The target was a DUF2493 domain-containing protein from Candidatus Cloacimonadota.

Target sequence: MKLAVIGNKDFFGYKLFCKTISRHQNITTIISGGAPGTDAMAKRYAAENEIDFLEFPPQYDKFGPEAKHYRDRQIVDNCDMVLAFWDGNCEGTSYTIDYARKIKKKVIIKKIICQDVHI

Starting minibinder sequence: QPVTLDIVKNLEDFKETISDPNFDLQEAEWLLDDFEDGYPSIVLYPNDGPDGKPEFINLSEKERKELIKLLREIIKERRAQ

Predicted structure:
């Protein structure tokens, strides 16, 4: 299975990330956009688990202001399923989820939970 | 054709959807694991127009425990077939 991983660039909870992504058996490729946070954790997970990693960076010189949106569509077009780590507010993640739903790709959304610091 | 959660508008619709015999058993197992770990949220897709965004709702502790019971029964029945 080719799994697209998308989500907030300010998500750094690797333990929750690993627990969530490890549910998905037989991942042959992880597909990501190369952003910080969620995308960086996807790259790390792929390396640690010897899973092929495919990255779609924005091509601003080719697509101008739409480069991020075109890249997001590339991610979705090339996957079998989308796993999104989303706080409900990140617009980049919202766009990719909406596109995936419009073309009827399966989307699993994990709400990012703020952890309270008790000390 | 599998029944999916991508048009679920509220908690009752969520319960009806996961109870459908054509709902993906593997996804039911993931939901059960989440709720047993204390994950408090479900995703809704309100039908407010063609550009409606997914929204989260937080489950009460009672609602989460009810869903755990329901998912356990669904999974047990489907595995016995």
């Amino acid at each position: 299975m080719k799994l697209a991983v998308i989500g907030n660039k300010d998500f750094f909870g690797y333990k929750l990330f690993c627990k969530t992504i490890s549910r998905h058996q037989n991942i042959t490729t992880i597909i990501s956009g190369g952003a910080p946070g969620t995308d960086a954790m996807a790259k790390r997970y792929a390396a640690e688990n010897e899973i092929d990693f495919l990255e779609f960076p924005p091509q601003y010189d080719k697509f101008g202001p739409e480069a991020k949106h075109y890249r997001d569509r590339q991610i979705v077009d090339n996957c079998d399923m989308v796993l999104a780590f989303w706080d409900g507010n990140c617009e980049g993640t919202s766009y990719t989820i909406d596109y995936a739903r419009k073309i009827k790709k399966k989307v699993i959304i994990k709400k990012i939970i703020c952890q309270d610091v008790h000390i | 054709q599998p029944v999916t959660l991508d048009i679920v508008k509220n908690l009752e619709d969520f319960k009806e959807t996961i109870s459908d015999p054509n709902f993906d058993l593997q996804e039911a197992e993931w939901l059960l694991d989440d709720f047993e770990d204390g994950y408090p949220s479900i995703v809704l897709y309100p039908n407010d127009g063609p550009d409606g965004k997914p929204e989260f709702i937080n489950l009460s502790e009672k609602e989460r425990k009810e869903l755990i019971k329901l998912l356990r029964e669904i999974i047990k029945e489907r595995r016995a077939q």

All structures here were computed, and every verdict on binding is a prediction from a modelled interface, not a measurement.

The first design changed the binder's aspartate 37 to threonine, tyrosine 39 to histidine and phenylalanine 56 to aspartate. Predicted affinity decreased sharply, and the complex could not be modelled reliably. Asp37 had formed a salt bridge with the target's Lys19, Tyr39 had rested against its Lys110 and Lys111, and Phe56 had covered its Trp86, Gly88, Ile109 and Lys111. A charge on that largely nonpolar patch was plausibly costly, though the mutations were not separated.

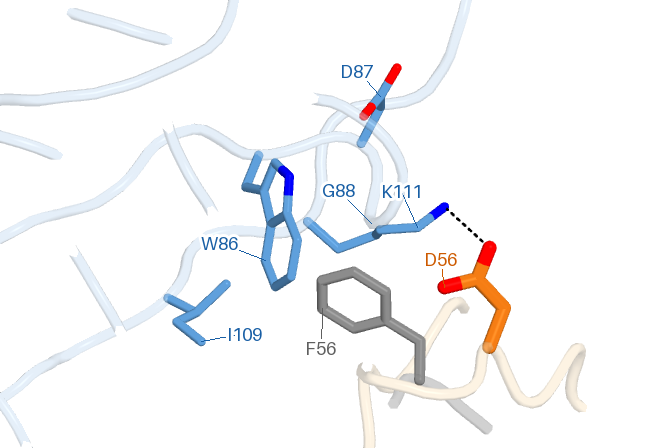
Phenylalanine 56 to aspartate, with the old side chain in gray, the new one in orange and target residues, including Trp86, Ile109 and Lys111, in blue. In every panel, a dashed line is a polar contact in that particular model; the text counts only contacts that most of the models share.

The starting sequence remained the template, the design on which mutations were made. Changing aspartate 6 to glutamate and glutamate 27 to valine was predicted to weaken binding greatly. Asp6 had hydrogen-bonded through its backbone to the target's Arg101, while Glu27 had paired with its Lys106, which valine cannot do. No trustworthy arrangement emerged to show which change mattered.

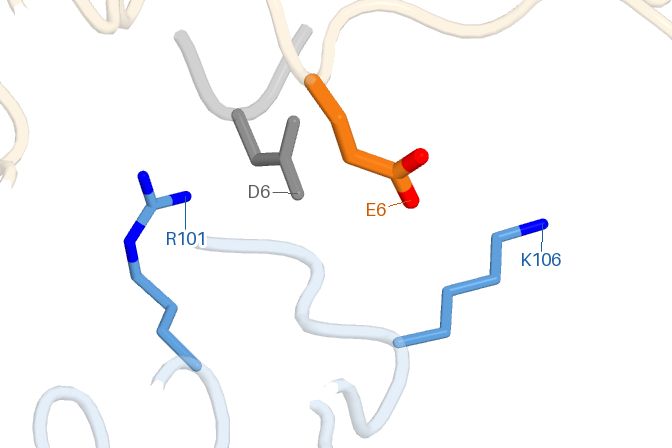
Aspartate 6 to glutamate, near the target's Arg101 and Lys106.

With glutamate 27 changed to lysine, tyrosine 45 to phenylalanine and phenylalanine 56 to methionine, the modelled interaction got much weaker. The binder's placement was uncertain, but Lys27 might have repelled the target's Lys106. Tyr45, which had leaned on the target's Arg101, also lost its hydroxyl, and position 56 lost its ring.

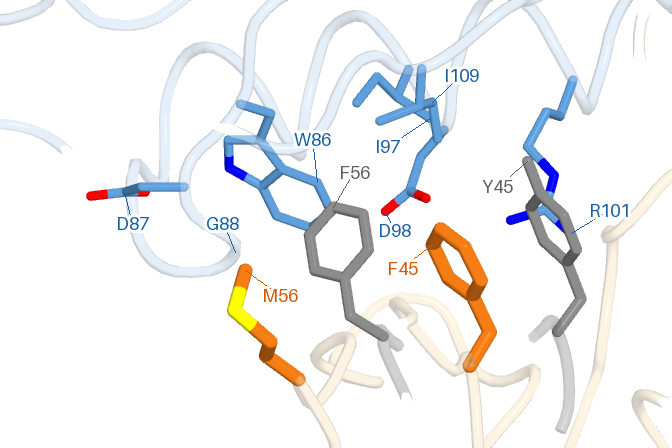
Phenylalanine 56 to methionine and tyrosine 45 to phenylalanine, with the target's Trp86, Arg101 and Ile109.

The next design combined aspartate 34 to glycine, aspartate 37 to tyrosine, aspartate 51 to serine and phenylalanine 56 to isoleucine. It was predicted to bind far worse and had no dependable docking position. The aspartates had formed salt bridges with the target's Lys19, Arg23, Lys102 and Lys110, so the binder probably lost much of its charge complementarity.

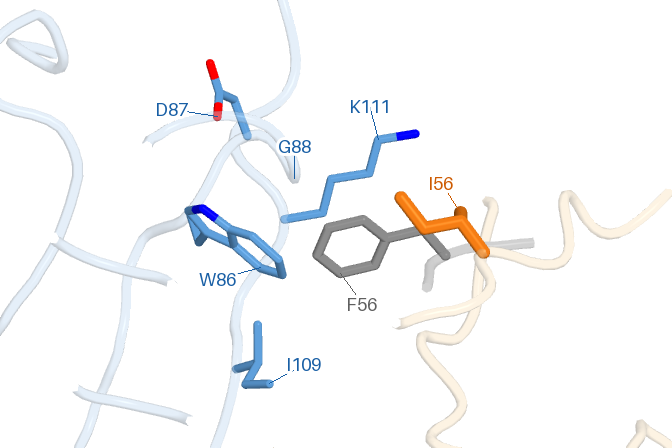
Phenylalanine 56 to isoleucine, overlaid on the template's pose near the target's Trp86 and Ile109.

On its own, glutamate 27 to leucine was predicted to be deleterious. Leucine suits a helix but cannot keep the salt bridge to the target's Lys106. Although the new interface was unresolved, this suggested that the template benefited from an acid here.

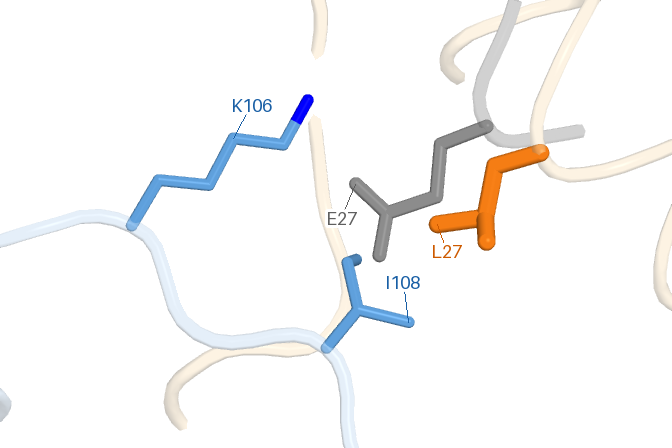
Glutamate 27 to leucine, beside the target's Lys106 and Ile108.

Mutating aspartate 34 to leucine and tyrosine 39 to tryptophan lowered predicted affinity steeply, leaving no credible complex. Leucine removed the charge that had engaged the target's Arg23 and Lys110. Tryptophan may also have been too bulky where Tyr39 had hydrogen-bonded to the backbone of the target's Lys111.

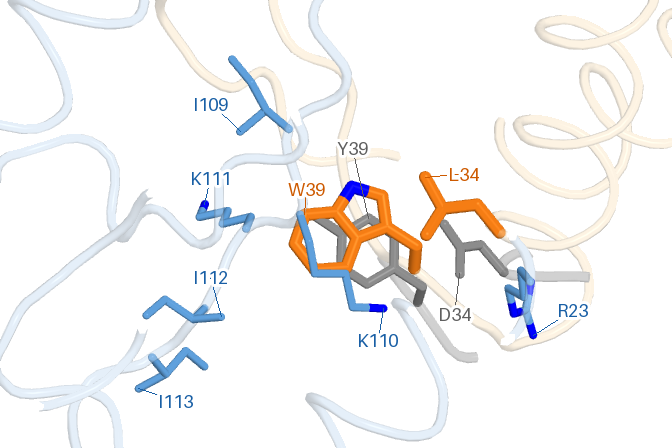
Tyrosine 39 to tryptophan and aspartate 34 to leucine, with the target's Arg23, Lys110 and Lys111.

Leucine 44 to valine was predicted to strengthen binding, and this design became the template. Neither side chain, in the binder's first strand, touched the target consistently. Elsewhere, the binder's Asn58 gained a hydrogen bond to the target's Lys111, while Tyr39 stopped packing against that lysine. Valine favors strands, so it may have acted indirectly by adjusting the sheet.

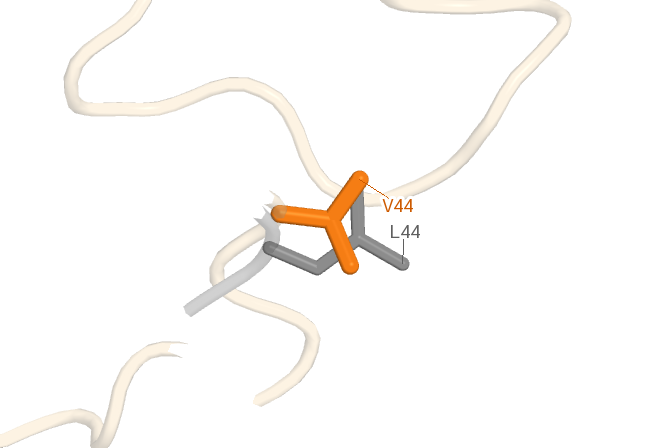
Leucine 44 to valine, with no target residue near enough to draw.

When tyrosine 39 was changed to leucine and asparagine 58 to arginine, the modelled interaction got weaker. Leu39 only grazed the target's Lys110 and lacked the tyrosine's hydrogen bond to the Lys111 backbone. Arg58 lost the asparagine's bond to Lys111, perhaps because like charges repel. The template was retained.

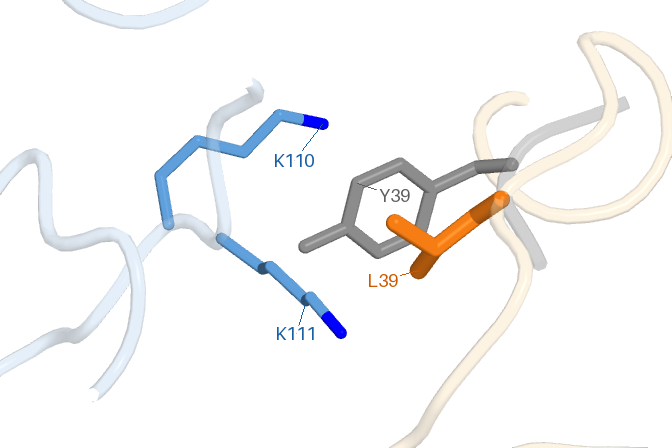
Tyrosine 39 to leucine, next to the target's Lys110 and Lys111.

Glycine 52 to serine, together with asparagine 58 to glutamate, increased predicted affinity. Where Gly52 had only brushed the target's Arg101, Ser52 hydrogen-bonded to it through the loop backbone. Glu58 replaced a neutral hydrogen bond with a salt bridge to the target's Lys111. Either could have helped, and both were carried forward.

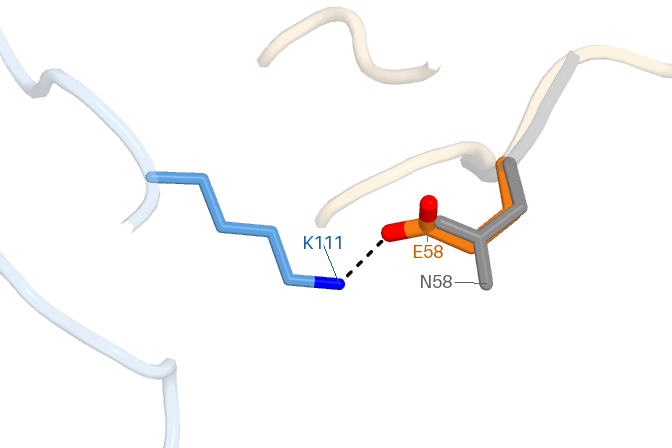
Asparagine 58 to glutamate, facing the target's Lys111.

A design with aspartate 6 to glutamate, tryptophan 30 to phenylalanine, serine 41 to arginine and tyrosine 45 to leucine was predicted to bind much worse. Its position on the target was unclear. Asp6 had no stable contact in this template, but Trp30, Ser41 and Tyr45 had lain against the target's Arg23, Lys111 and Arg101, respectively. Shrinking the aromatics and adding a positive charge near a lysine were both plausible costs.

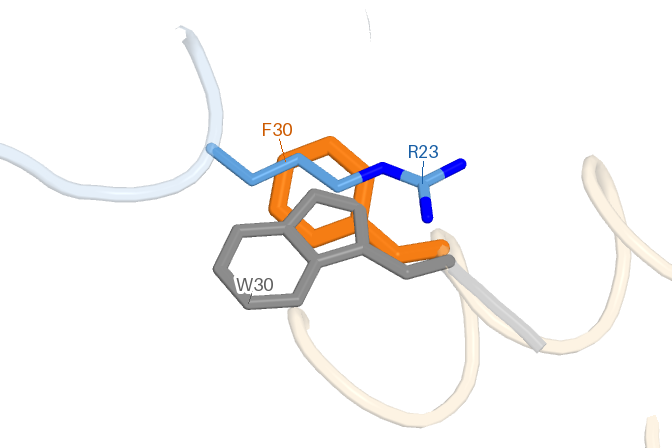
Tryptophan 30 to phenylalanine, superimposed on the template's pose beside the target's Arg23.

Changing tryptophan 30 to tyrosine, aspartate 33 to glutamate, tyrosine 45 to glutamine and phenylalanine 56 to tryptophan was predicted to be strongly deleterious. Asp33 had bridged to the target's Lys19 and Arg23, and glutamate preserved its charge. The reshaped packing against the target's Arg23, Arg101 and Trp86 therefore seemed the likelier problem, but no reliable model confirmed this.

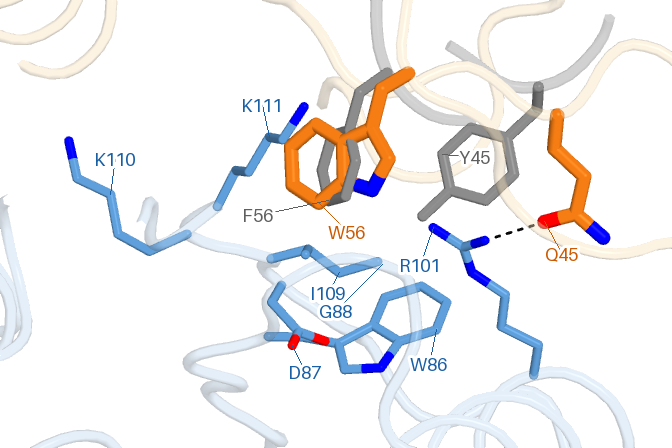
Phenylalanine 56 to tryptophan and tyrosine 45 to glutamine, with the target's Trp86, Arg101 and Lys111.

The following design carried isoleucine 7 to lysine, aspartate 20 to asparagine, proline 40 to alanine and glutamate 77 to lysine. The modelled interaction got stronger, making this the new template. Ile7 had barely reached the target's Arg101, and none of the new residues made a lasting contact, so the contacts did not explain the gain.

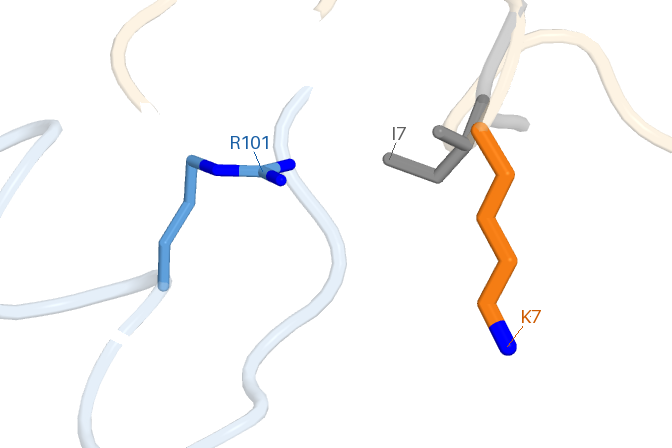
Isoleucine 7 to lysine, near the target's Arg101.

Glutamine 26 to glutamate, tyrosine 39 to glycine and arginine 79 to lysine were together predicted to strengthen binding, and all were kept. Positions 26 and 79 had no persistent target contact, and Gly39 gave up the tyrosine's packing and hydrogen bond, only skimming the target's Lys110. However, the binder's Trp30 gained packing on the target's Thr20 and a hydrogen bond to its His24, and Asp24 paired with its Lys106. The binder's Asp33 lost its salt bridges, and Asp37 lost the one to Lys19. A more flexible loop may have let the second helix settle differently, although glycine was never tested alone.

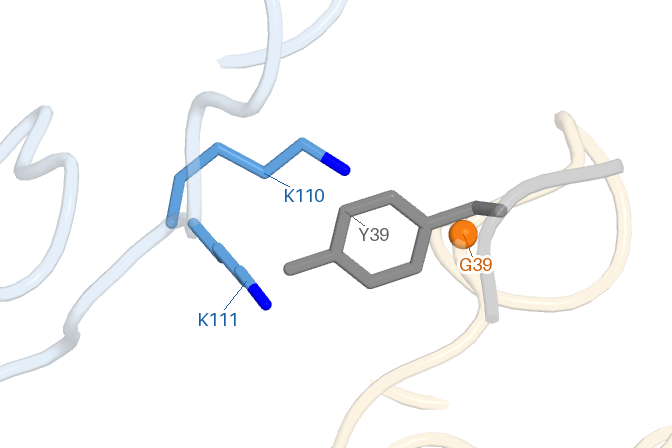
Tyrosine 39 to glycine, by the target's Lys110 and Lys111.

Predicted affinity fell substantially with tryptophan 30 to phenylalanine and glycine 39 to aspartate. Trp30 had spanned the target's Thr20, Arg23, His24, Ile108 and Lys110, whereas Phe30 touched only Arg23 and could not hydrogen-bond to His24. Asp39 gained a salt bridge to Lys110, and the binder's Asp33 and Asp37 recovered theirs, though Asp24 lost its own. The added ion pairs apparently could not make up for the lost packing.

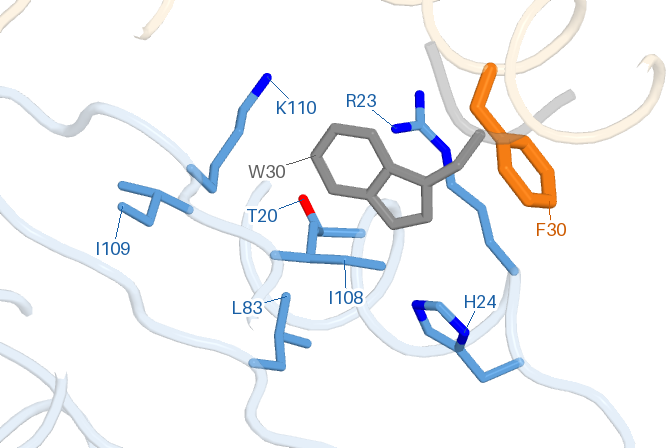
Tryptophan 30 to phenylalanine, among the target's Thr20, Arg23, His24, Ile108 and Lys110.

Aspartate 6 to serine with proline 54 to methionine made the modelled interaction far weaker. Ser6 rested on the target's Arg101 without the earlier backbone hydrogen bond, and the binder's Ser52 lost its bond to that arginine too. Pro54 had sat against the target's Trp86 and Ile109; Met54 kept Trp86 but traded Ile109 for Ser94 and Ile97, possibly displacing the loop.

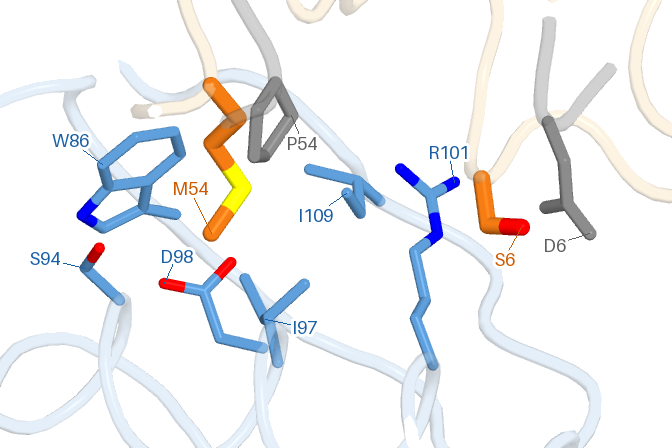
Proline 54 to methionine and aspartate 6 to serine, with the target's Trp86, Ile97, Arg101 and Ile109.

Proline 54 to leucine alone was predicted to weaken binding severely. Like methionine, leucine left the target's Ile109 for Ser94 and Ile97. Salt bridges appeared elsewhere, but the binder's Asp6 and Trp30 lost their hydrogen bonds to the target's Arg101 and His24. Proline's compact shape and rigid backbone probably mattered more than hydrophobicity.

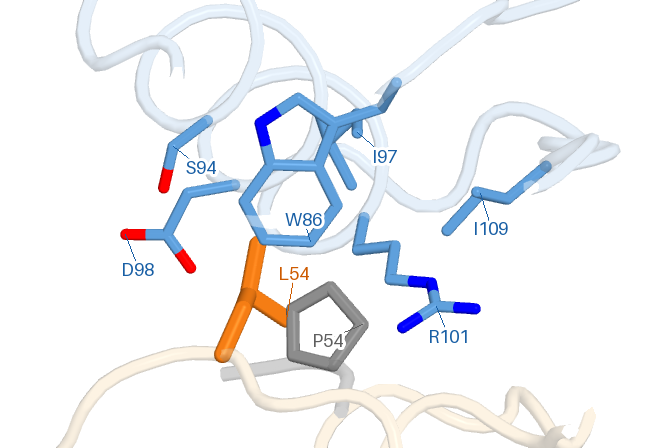
Proline 54 to leucine, near the target's Trp86, Ser94, Ile97 and Ile109.

After valine 43 was changed to tyrosine and tyrosine 45 to tryptophan, the binder was predicted to bind much worse. Both positions kept their packing, on the target's Ile109 and Arg101 respectively, and Tyr43 added a hydrogen bond to the backbone of its Val107. Yet the binder's Lys53 lost a salt bridge to the target's Asp98, and Asp34 stopped packing on Lys110. The larger rings may have crowded their neighbors out of position.

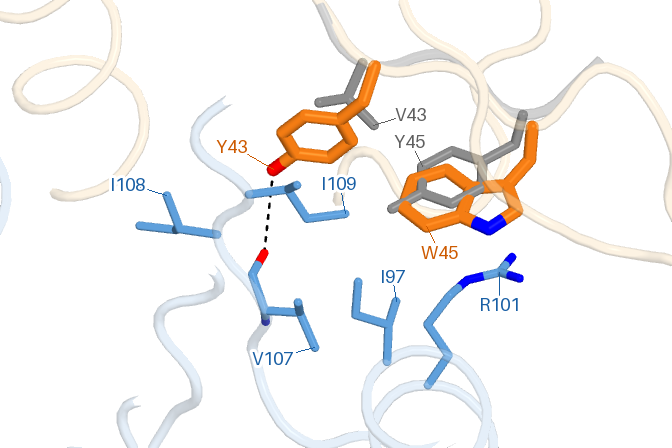
Valine 43 to tyrosine and tyrosine 45 to tryptophan, with the target's Arg101, Val107 and Ile109.

Another design combined aspartate 24 to asparagine, aspartate 33 to glutamate, proline 54 to glycine and phenylalanine 56 to methionine. Predicted affinity decreased greatly, and the binder shifted on the target. Asn24 still touched the target's Lys106 but without a salt bridge, while Glu33 gained one with Arg23. Gly54 exchanged proline's packing for a backbone hydrogen bond to the target's Asp98, and Met56 no longer reached Ile109. Once more, new polar contacts seemed a poor substitute for nonpolar fit.

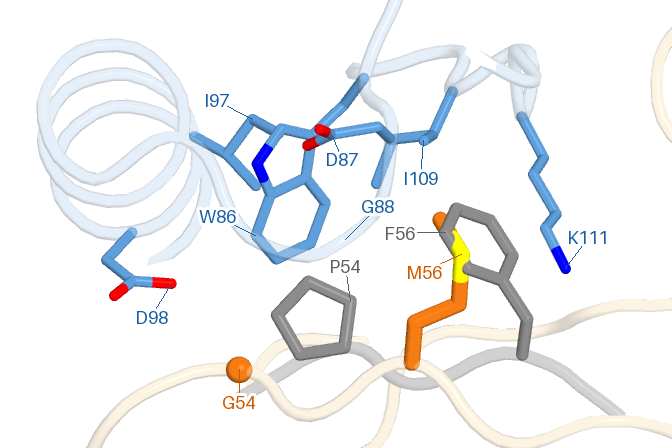
Phenylalanine 56 to methionine and proline 54 to glycine, with the target's Trp86, Asp98 and Ile109.

Mutating aspartate 33 to glycine, aspartates 34 and 37 to proline and phenylalanine 56 to isoleucine was predicted to be highly deleterious, and no convincing complex was found. The aspartates had all contacted the target's Arg23 from the binder's second helix. Glycine and proline removed their charges and probably disrupted that helix, while isoleucine removed the ring lying on the target's Trp86.

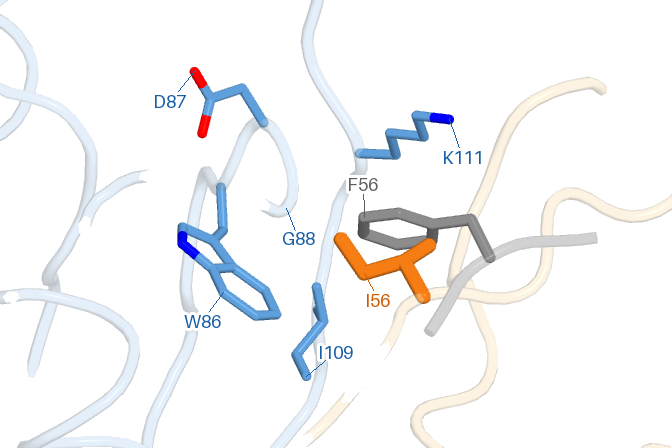
Phenylalanine 56 to isoleucine, beside the target's Trp86, Gly88, Ile109 and Lys111.

The best design overall was thus the template established when Glu26, Gly39 and Lys79 were introduced. It also carried Lys7, Asn20, Ala40, Val44, Ser52, Glu58 and Lys77. Its interface was modelled with confidence, and it was predicted to bind far better than the starting design.

Final sequence: QPVTLDKVKNLEDFKETISNPNFDLEEAEWLLDDFEDGGASIVVYPNDGPDSKPEFIELSEKERKELIKLLREIIKKRKAQ

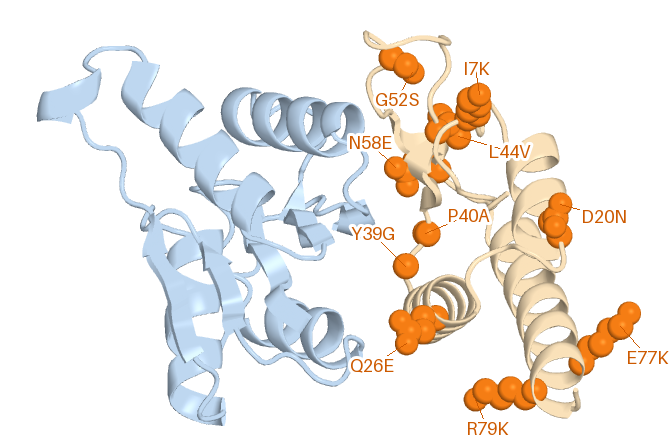
The whole final complex, with the target in pale blue, the binder in pale orange and side chains that differ from the start as orange spheres.

The predictions favored a binder with well-fitted packing surrounded by complementary charges. That meant tryptophan at binder position 30, against the target's Thr20, Arg23, His24 and Ile108, and a rigid proline at 54 with phenylalanine at 56, over the target's Trp86 and Ile109. Val43 and Tyr45 extended the packing to Ile109 and Arg101. Of these, only Pro54 was changed in isolation.

Around the packing, the models favored acids at binder positions 24, 34, 37 and 58, facing the target's Lys106, Arg23, Lys110 and Lys111. The binder's Lys53 met the target's Asp98, and the backbones of Asp6 and Ser52 held its Arg101. Tyr39 proved dispensable in the best model, where glycine took its place. The predictions argued against resizing the packing residues, putting positive charges opposite the target's lysines, breaking the second helix, or giving up close fit for extra salt bridges.